Interviewer: How does a nanobody grip a surface that offers bare glycine backbone, a few exposed leucines and scattered charges?

Designer: That is the problem at this site on a cupin domain-containing protein from Actinomycetes. Backbone invites hydrogen bonds, leucines invite nonpolar cover, and charges need partners or water. Structures and outcomes here are computed, with each change judged from a predicted interface rather than measured.

Interviewer: The target sequence is: MAGTHKKPEELDTELTGGIKSGGEEWGEFTVRYVEVPAGTDVTPLLKGMPGDLCQCPHWGLMLKGEMWQRYADGSEMVTREGELFYWPPGHTGINHVDATFIEFSPTTDLRPVIEHMARLLE

The starting nanobody, our initial baseline, is: QVQLQESGGGLVQPGGSLRLSCAASGFTFSKFVFRWYRQAPGEEREFVAFIWAGDGTTNYADSVKGRFTISRDNGKNTLYLQMNSLKPEDTAVYFCVAAGLRVPESWGQGTQVTVSS

Computed backbone of the complex, before any changes:
């Protein structure tokens, strides 16, 4: 089984409600390159998921800007440019400035979330 | 092809109000996320307001919360931005943006808002 390597921006991307993301399945994880325009709030696109939140954990690196994660208990965290992150299940995301990050997520957890968001925009 | 046309900009005194409109054509309006952005000369574009046309959920930049209201009329394929209690720092070109599934974002050409005594 051969490894792979590529620059994040070489991933083939799609648009979902203005979020530009591209990903590949690397083993049991999907790696994504994600661009989120300022003023994105993913919360309405998560309605209908368990808890109306994203239950997929994410690991990654913030390349540009920052993202705010909000959890069911009302807690918030902000991930800023240059930081590694772990976003546990049960979050929603919002950003106030353009943000770009690399994200690794278990494919079986990620696929239902992506399909759900697309379904609301079909 | 999604097409957007803003209108309603103009000159207004501080404390005044304006209502911007964004007429949309060429798509199923309720399937899109819409945003208003603004850009002052020499500055980067700034997020103002967000609405999902599907369920009407909204979000706002902190600088405009309580003063601006984004809304839509799905029957008229029109997005609105009601701007109250205007301040000189609200002076900018305002753009509406539509974002859907697997299509490029569509931007209007902008409408100028000037808040000055």
């Amino acid at each position: 089984m051969a490894g792979t390597h590529k620059k994040p921006e070489e991933l083939d991307t799609e648009l979902t409600g203005g979020i530009k993301s591209g990903g590949e399945e690397w083993g049991e994880f999907t790696v994504r390159y994600v661009e989120v325009p300022a003023g994105t709030d993913v919360t309405p696109l998560l309605k209908g998921m368990p808890g109306d939140l994203c239950q997929c954990p994410h690991w990654g690196l913030m390349l540009k800007g920052e993202m705010w994660q909000r959890y069911a208990d009302g807690s918030e965290m902000v991930t800023r440019e240059g930081e590694l992150f772990y976003w546990p299940p049960g979050h929603t995301g919002i950003n106030h400035v353009d943000a770009t990050f690399i994200e690794f997520s278990p494919t079986t957890d990620l696929r239902p979330v992506i399909e759900h968001m697309a379904r609301l925009l079909e | 092809q999604v097409q957007l046309q803003e209108s309603g900009g103009g000159l207004v005194q501080p404390g005044g109000s304006l209502r911007l409109s964004c007429a949309a054509s060429g798509f199923t309006f309720s399937k899109f996320v819409f945003r208003w952005y603004r850009q002052a000369p020499g500055e980067e574009r700034e997020f103002v307001a967000f609405i999902w046309a599907g369920d009407g959920t909204t979000n706002y930049a902190d600088s405009v919360k309580g003063r601006f209201t984004i809304s839509r009329d799905n029957g008229k394929n029109t997005l609105y931005l009601q701007m109250n209690s205007l301040k000189p720092e609200d002076t900018a070109v305002y753009f509406c943006v539509a974002a859907g599934l697997r299509v490029p974002e569509s931007w209007g050409q902008g409408t100028q808002v000037t808040v000055s005594s």

Numbering runs sequentially along each chain, without an antibody scheme. The first mutant combines Val33Phe in CDR1, Ala53Gly in CDR2 and Ala99Ser in CDR3. What happens?

Designer: Binder Val33 and Ala99 both rest against the target's loop residue Gly17, while Ala53 has no lasting contact. The mutant outperforms the start in silico and becomes the baseline. Phe33 keeps Gly17 and reaches target Leu45, Ser99 stays on Gly17, and Gly53 remains uninvolved. Binder Arg35 gains a hydrogen bond to the target's Gly39 backbone. The ring plausibly bridges loop and helix, though the three substitutions share the credit.

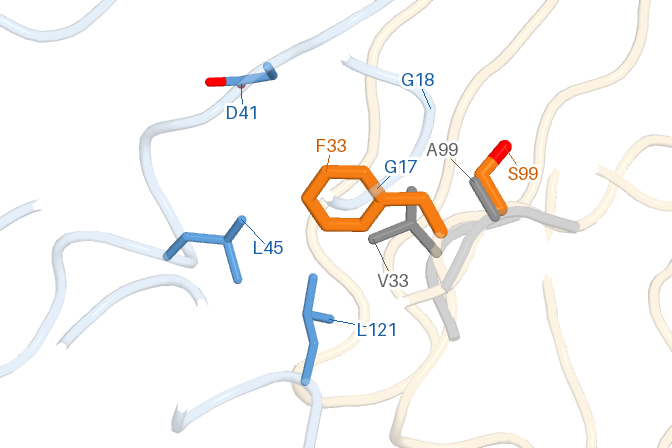
Val33Phe and Ala99Ser near target Gly17 and Leu45, with old side chains gray, new ones orange and target residues blue. Each close-up shows one of several predicted models, with close polar atoms joined by dashes; the description keeps to bonds found in a majority of the models.

Interviewer: What about Leu101Tyr in CDR3?

Designer: Leu101 nestles against target Thr16, Ala118, Leu121 and Glu122. Tyrosine underperforms in silico, so leucine stays. The ring loses Glu122, and although new contacts form elsewhere, binder Arg35 and Tyr37 lose hydrogen bonds to the target backbone at Gly39 and Ala38. The larger side chain may nudge the nanobody out of position.

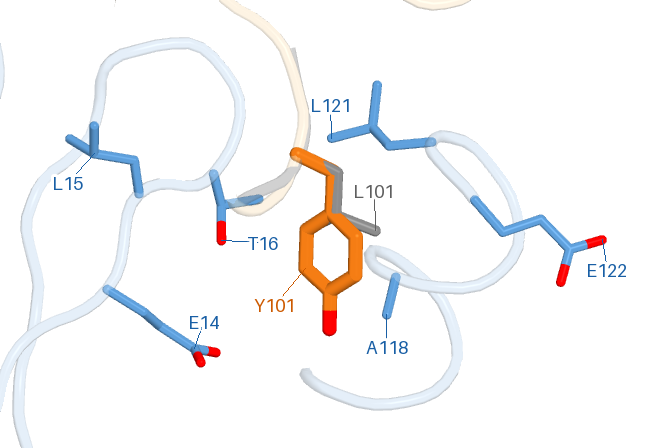
Leu101Tyr among target Thr16, Ala118, Leu121 and Glu122.

Interviewer: And Pro104Tyr, in the same loop?

Designer: Pro104 only grazes target Leu15. The mutant is about level with the baseline and is not kept. Tyr104 spreads over target Leu15, Gly18, Ile19 and Lys20, but binder Arg35 loses its hydrogen bond to target Gly17, among other shifts. Gains and losses may cancel.

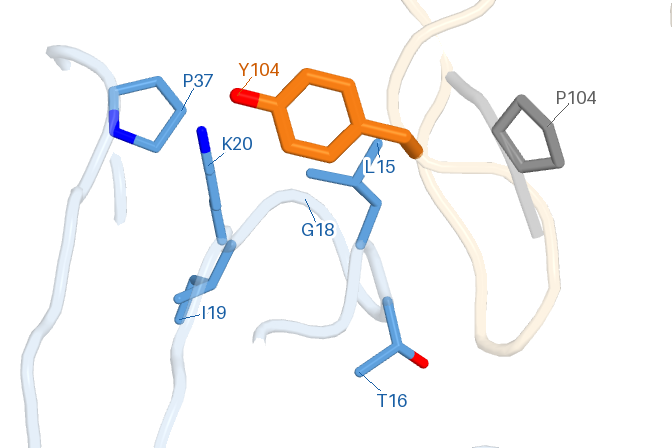
Pro104Tyr beside target Leu15, Gly18, Ile19 and Lys20.

Interviewer: How does Lys31Arg fare in CDR1?

Designer: Lys31 lies along target Leu121 and Glu122, hydrogen-bonding to the latter's backbone. The prediction is essentially unchanged, and lysine remains. Arginine reproduces those contacts, presumably because it too is long and flexible with a positive, hydrogen-donating tip.

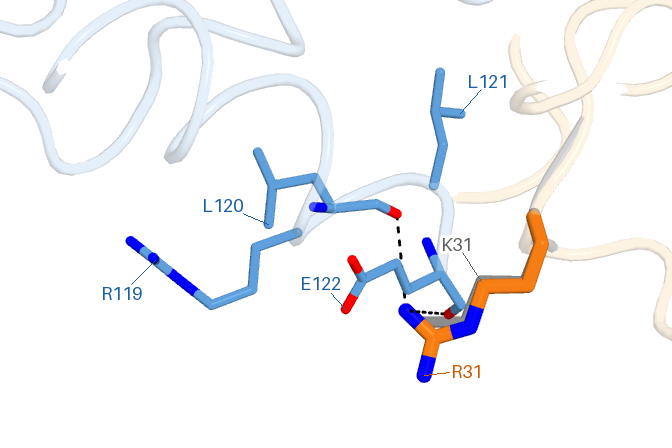
Lys31Arg next to target Leu121 and Glu122.

Interviewer: Suppose Arg35Tyr, Asp55Tyr and Ser99Gly come together.

Designer: Arg35 hydrogen-bonds to target Thr40 and the backbones of Gly17 and Gly39. Asp55, in CDR2, forms a salt bridge with target Lys47, and Ser99 touches Gly17. This mutant underperforms badly in silico and is dropped. No reliable binding arrangement emerges. Tyrosines can replace neither arginine's branching hydrogen bonds nor aspartate's charge, but the individual effects cannot be separated.

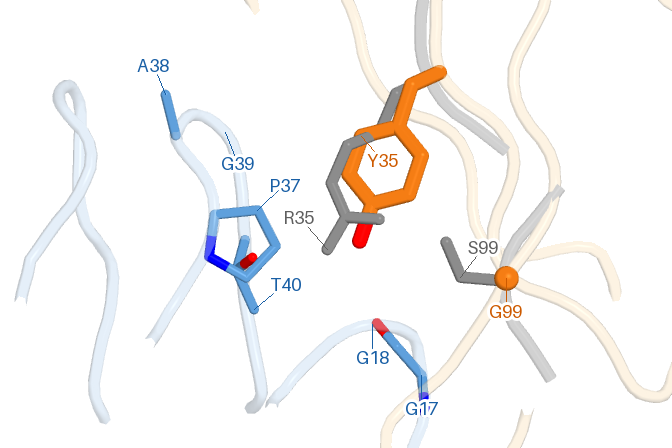
Arg35Tyr and Ser99Gly laid onto the baseline's pose, near target Gly17, Gly39 and Thr40.

Interviewer: What does Asp55Met do alone?

Designer: It replaces the aspartate paired with target Lys47. In silico it underperforms by a wide margin, so Asp55 stays. The complex becomes too uncertain for contacts to be read. Methionine is neutral, which suggests that the charge pair helps anchor the nanobody.

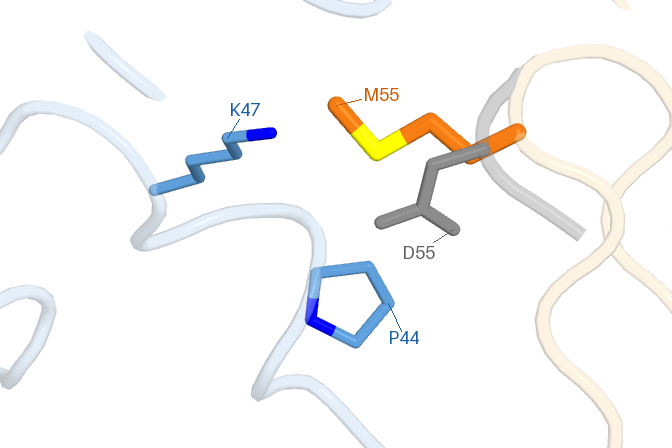
Asp55Met near target Pro44 and Lys47.

Interviewer: And Lys31Tyr?

Designer: Again the starting point is lysine against target Leu121 and Glu122. Tyrosine heavily underperforms in silico and is discarded, with no dependable placement on the target. Since arginine is tolerated, the target's acidic chain end probably suits a flexible cation better than a stiff, neutral ring.

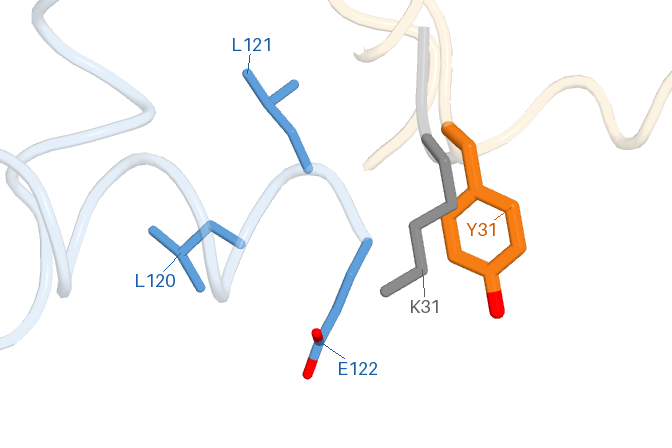
Lys31Tyr beside target Leu120, Leu121 and Glu122.

Interviewer: Take Lys31His with Ser99Gln and Leu101Thr.

Designer: Lys31 and Leu101 both cover target Leu121 and Glu122, Leu101 also meets Thr16 and Ala118, and Ser99 sits on Gly17. The combination greatly underperforms in silico, leaving the baseline in place. His31 only skims its partners, while Gln99 touches target Gly17 and Gly18. Thr101 hydrogen-bonds to the target backbone at Gly17 and Leu121 but gives up leucine's packing. Binder Trp52 also loses target Leu45 and Leu120. Thinner cover over the target's leucines is a likely cost, though no single substitution can be blamed.

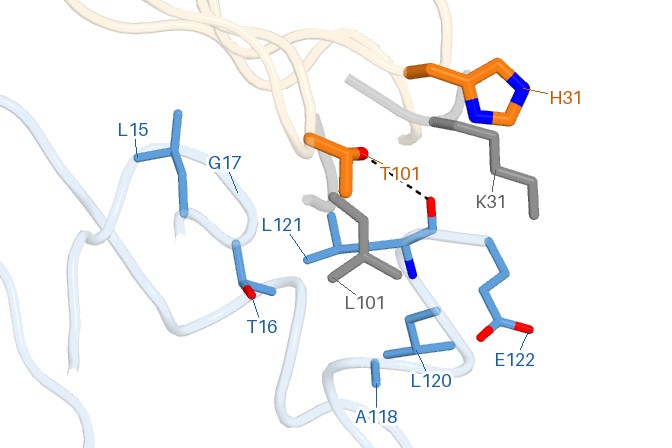
Leu101Thr and Lys31His near target Gly17, Ala118, Leu121 and Glu122.

Interviewer: What comes of Asn59Glu in CDR2?

Designer: Asn59 leans on Ile94 in a target strand. Glutamate outperforms it in silico and enters the baseline. Glu59 keeps Ile94, and also contacts and hydrogen-bonds to target His96. It comes close to the like charge of target Asp41, but the longer reach to histidine apparently outweighs that repulsion.

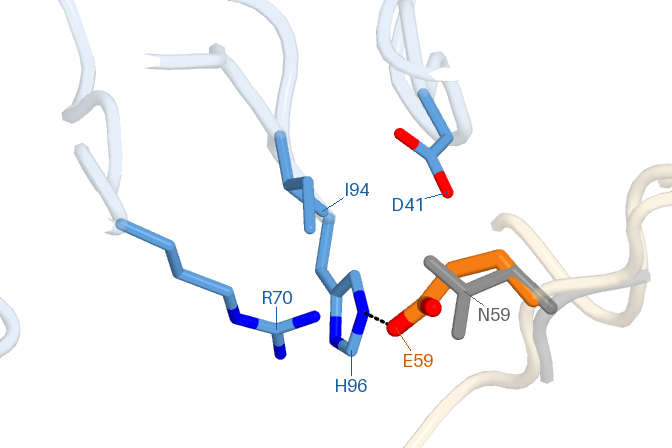
Asn59Glu among target Asp41, Arg70, Ile94 and His96.

Interviewer: And Trp52Phe, also in CDR2?

Designer: Trp52 covers a nonpolar patch of target helices, comprising Pro44, Leu45, Leu120 and Leu121. The mutant outperforms the baseline in silico and replaces it. Phe52 keeps those partners except Leu120. The contacts alone don't explain the gain, although a smaller ring may fit more comfortably.

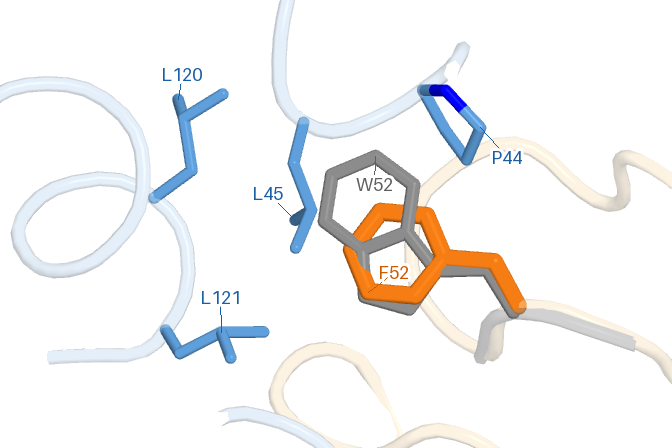
Trp52Phe against target Pro44, Leu45, Leu120 and Leu121.

Interviewer: How about Phe33Leu, Asp55Gly and Pro104Tyr together?

Designer: Phe33 spans target Gly17 and Leu45, Asp55 pairs with Lys47, and Pro104 brushes Leu15. Here the mutant sharply underperforms in silico and is set aside. It has no well-defined position on the target. Pro104Tyr makes little difference alone on an earlier baseline, so the missing salt bridge and ring are the likelier causes.

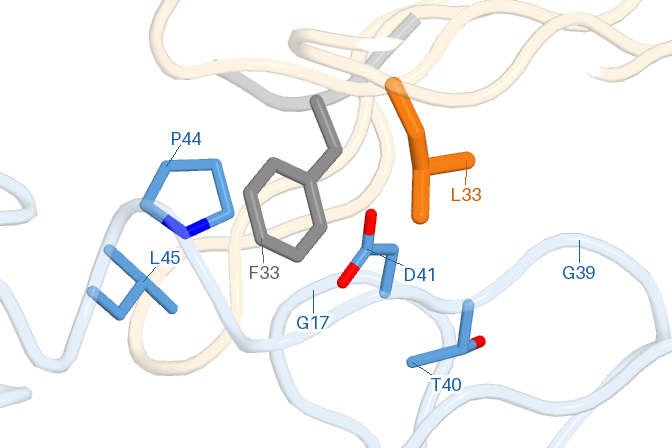
Phe33Leu near target Gly17, Pro44 and Leu45.

Interviewer: What if the only substitution is Phe33Ser?

Designer: That isolates the ring lying on target Gly17 and Leu45. Serine underperforms severely in silico, and Phe33 is retained. No trustworthy complex forms. A small polar side chain probably leaves a gap where the ring covers nonpolar surface.

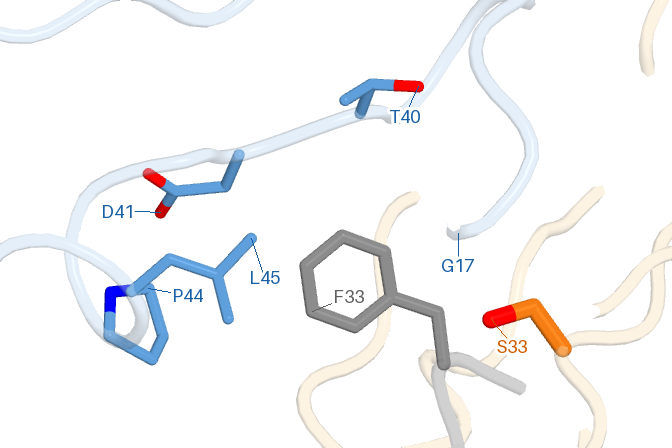
Phe33Ser near target Gly17, Thr40 and Leu45.

Interviewer: Consider Phe33Ile, Arg102Tyr and Pro104Gly.

Designer: Besides Phe33's contacts and Pro104's light touch, this involves Arg102 in CDR3, which salt-bridges target Glu14 and makes a backbone hydrogen bond with Leu15. The trio underperforms the baseline by far in silico and goes no further. Its placement is unresolved. Losing the ring, losing the charge or loosening CDR3 with glycine could each contribute.

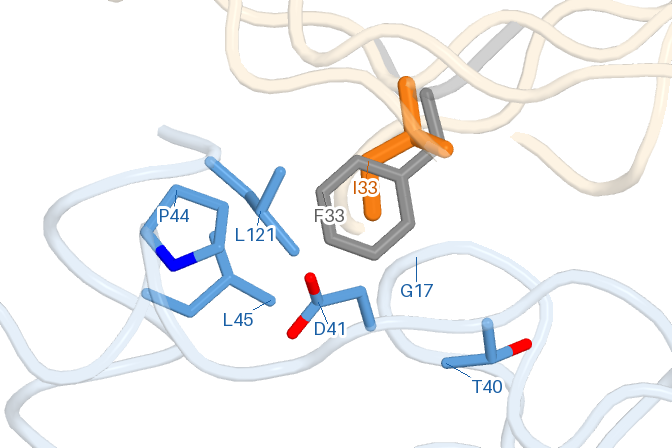
Phe33Ile near target Gly17, Leu45 and Leu121.

Interviewer: And Phe52Ile with Thr57Trp and Ser99His?

Designer: Phe52 covers target Pro44, Leu45 and Leu121, Thr57 adjoins Pro44, and Ser99 meets Gly17. This set also underperforms drastically in silico, so the baseline holds. With no convincing complex, I can only suggest that two small residues become too bulky while position 52 loses its flat face.

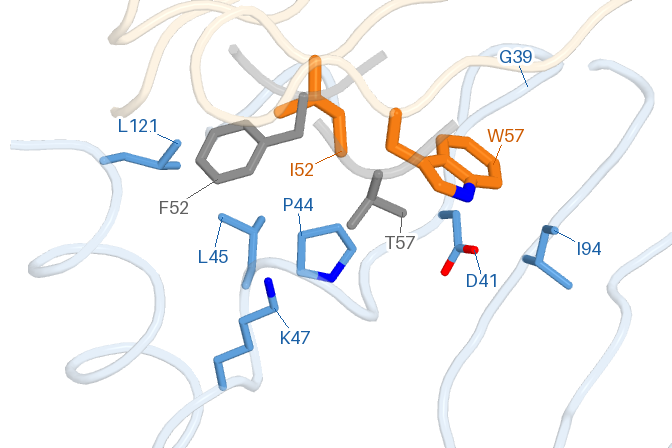
Phe52Ile and Thr57Trp around target Pro44, Leu45 and Leu121.

Interviewer: What about Arg35Leu, Glu59Asp and Ser99Asn?

Designer: Arg35 links target Gly17, Gly39 and Thr40, Glu59 engages Ile94 and His96, and Ser99 rests on Gly17. The mutant falls far behind, underperforming in silico, and is not adopted. Its docking is uncertain. Leucine's side chain cannot hydrogen-bond, and aspartate may be too short to reach His96, but neither is tested alone.

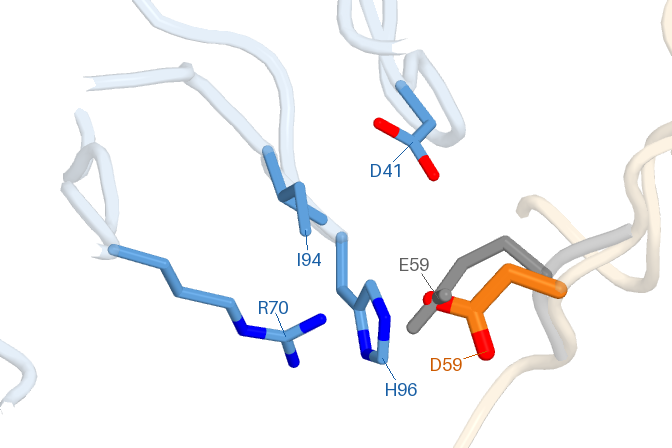
Glu59Asp laid onto the baseline's pose, near target Asp41, Ile94 and His96.

Interviewer: And Phe33Gln?

Designer: Phenylalanine, as before, joins target Gly17 to Leu45. Glutamine underperforms it greatly in silico and is not carried forward. Gln33 still touches Gly17 but misses Leu45, and binder Phe50 loses target Thr40. Together with serine, this suggests the position needs nonpolar bulk that reaches the helix.

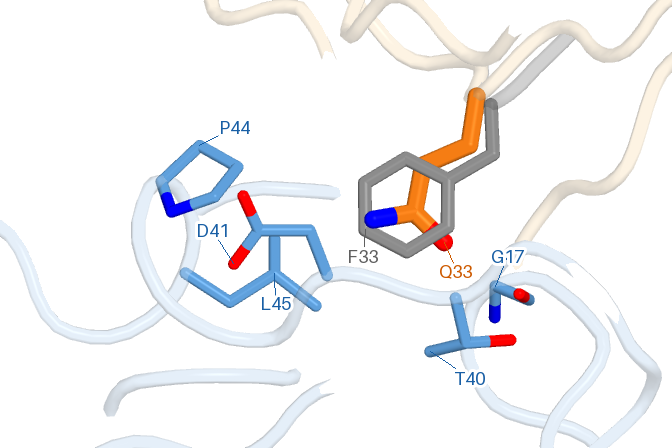
Phe33Gln near target Gly17, Thr40 and Leu45.

Interviewer: Which design comes out best overall?

Designer: The one carrying Val33Phe, Trp52Phe, Ala53Gly, Asn59Glu and Ala99Ser. It far outperforms the start in silico, and its interface is predicted with confidence.

Its sequence is: QVQLQESGGGLVQPGGSLRLSCAASGFTFSKFFFRWYRQAPGEEREFVAFIFGGDGTTEYADSVKGRFTISRDNGKNTLYLQMNSLKPEDTAVYFCVASGLRVPESWGQGTQVTVSS

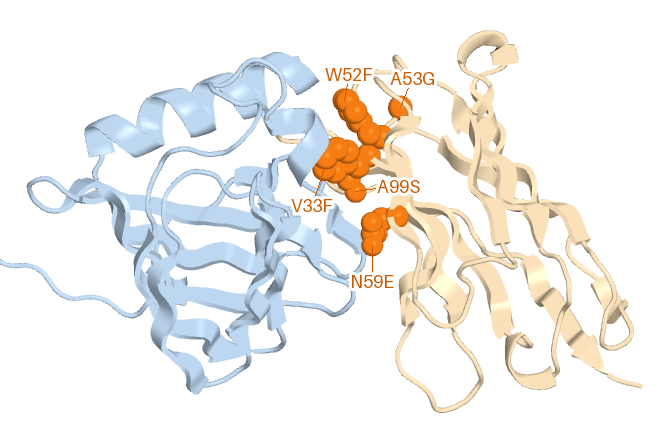
The final complex, with the target pale blue, the binder pale orange and side chains that differ from the start as orange spheres.

Interviewer: So what does this target want from a binder?

Designer: The predictions favor nonpolar cover for its leucines: Phe33 reaching target Leu45, Phe52 over Pro44, Leu45 and Leu121, and Leu101 against Ala118 and Leu121. They favor polar partners around that cover: Asp55 for target Lys47, Glu59 for His96, and lysine or arginine at binder position 31 for the Glu122 backbone.

The best design also keeps Arg35 bonded to the target's glycine backbones and Thr40, Arg102 paired with target Glu14, and a small residue at 99, although those positions change only in combinations.

The predictions argue against serine or glutamine at binder position 33, tyrosine at 31 or 101, and removing the charge at 55. Extra bulk is no reliable route to stronger predicted binding, since tyrosine at 104 adds contacts without benefit and the smaller ring is favored at 52.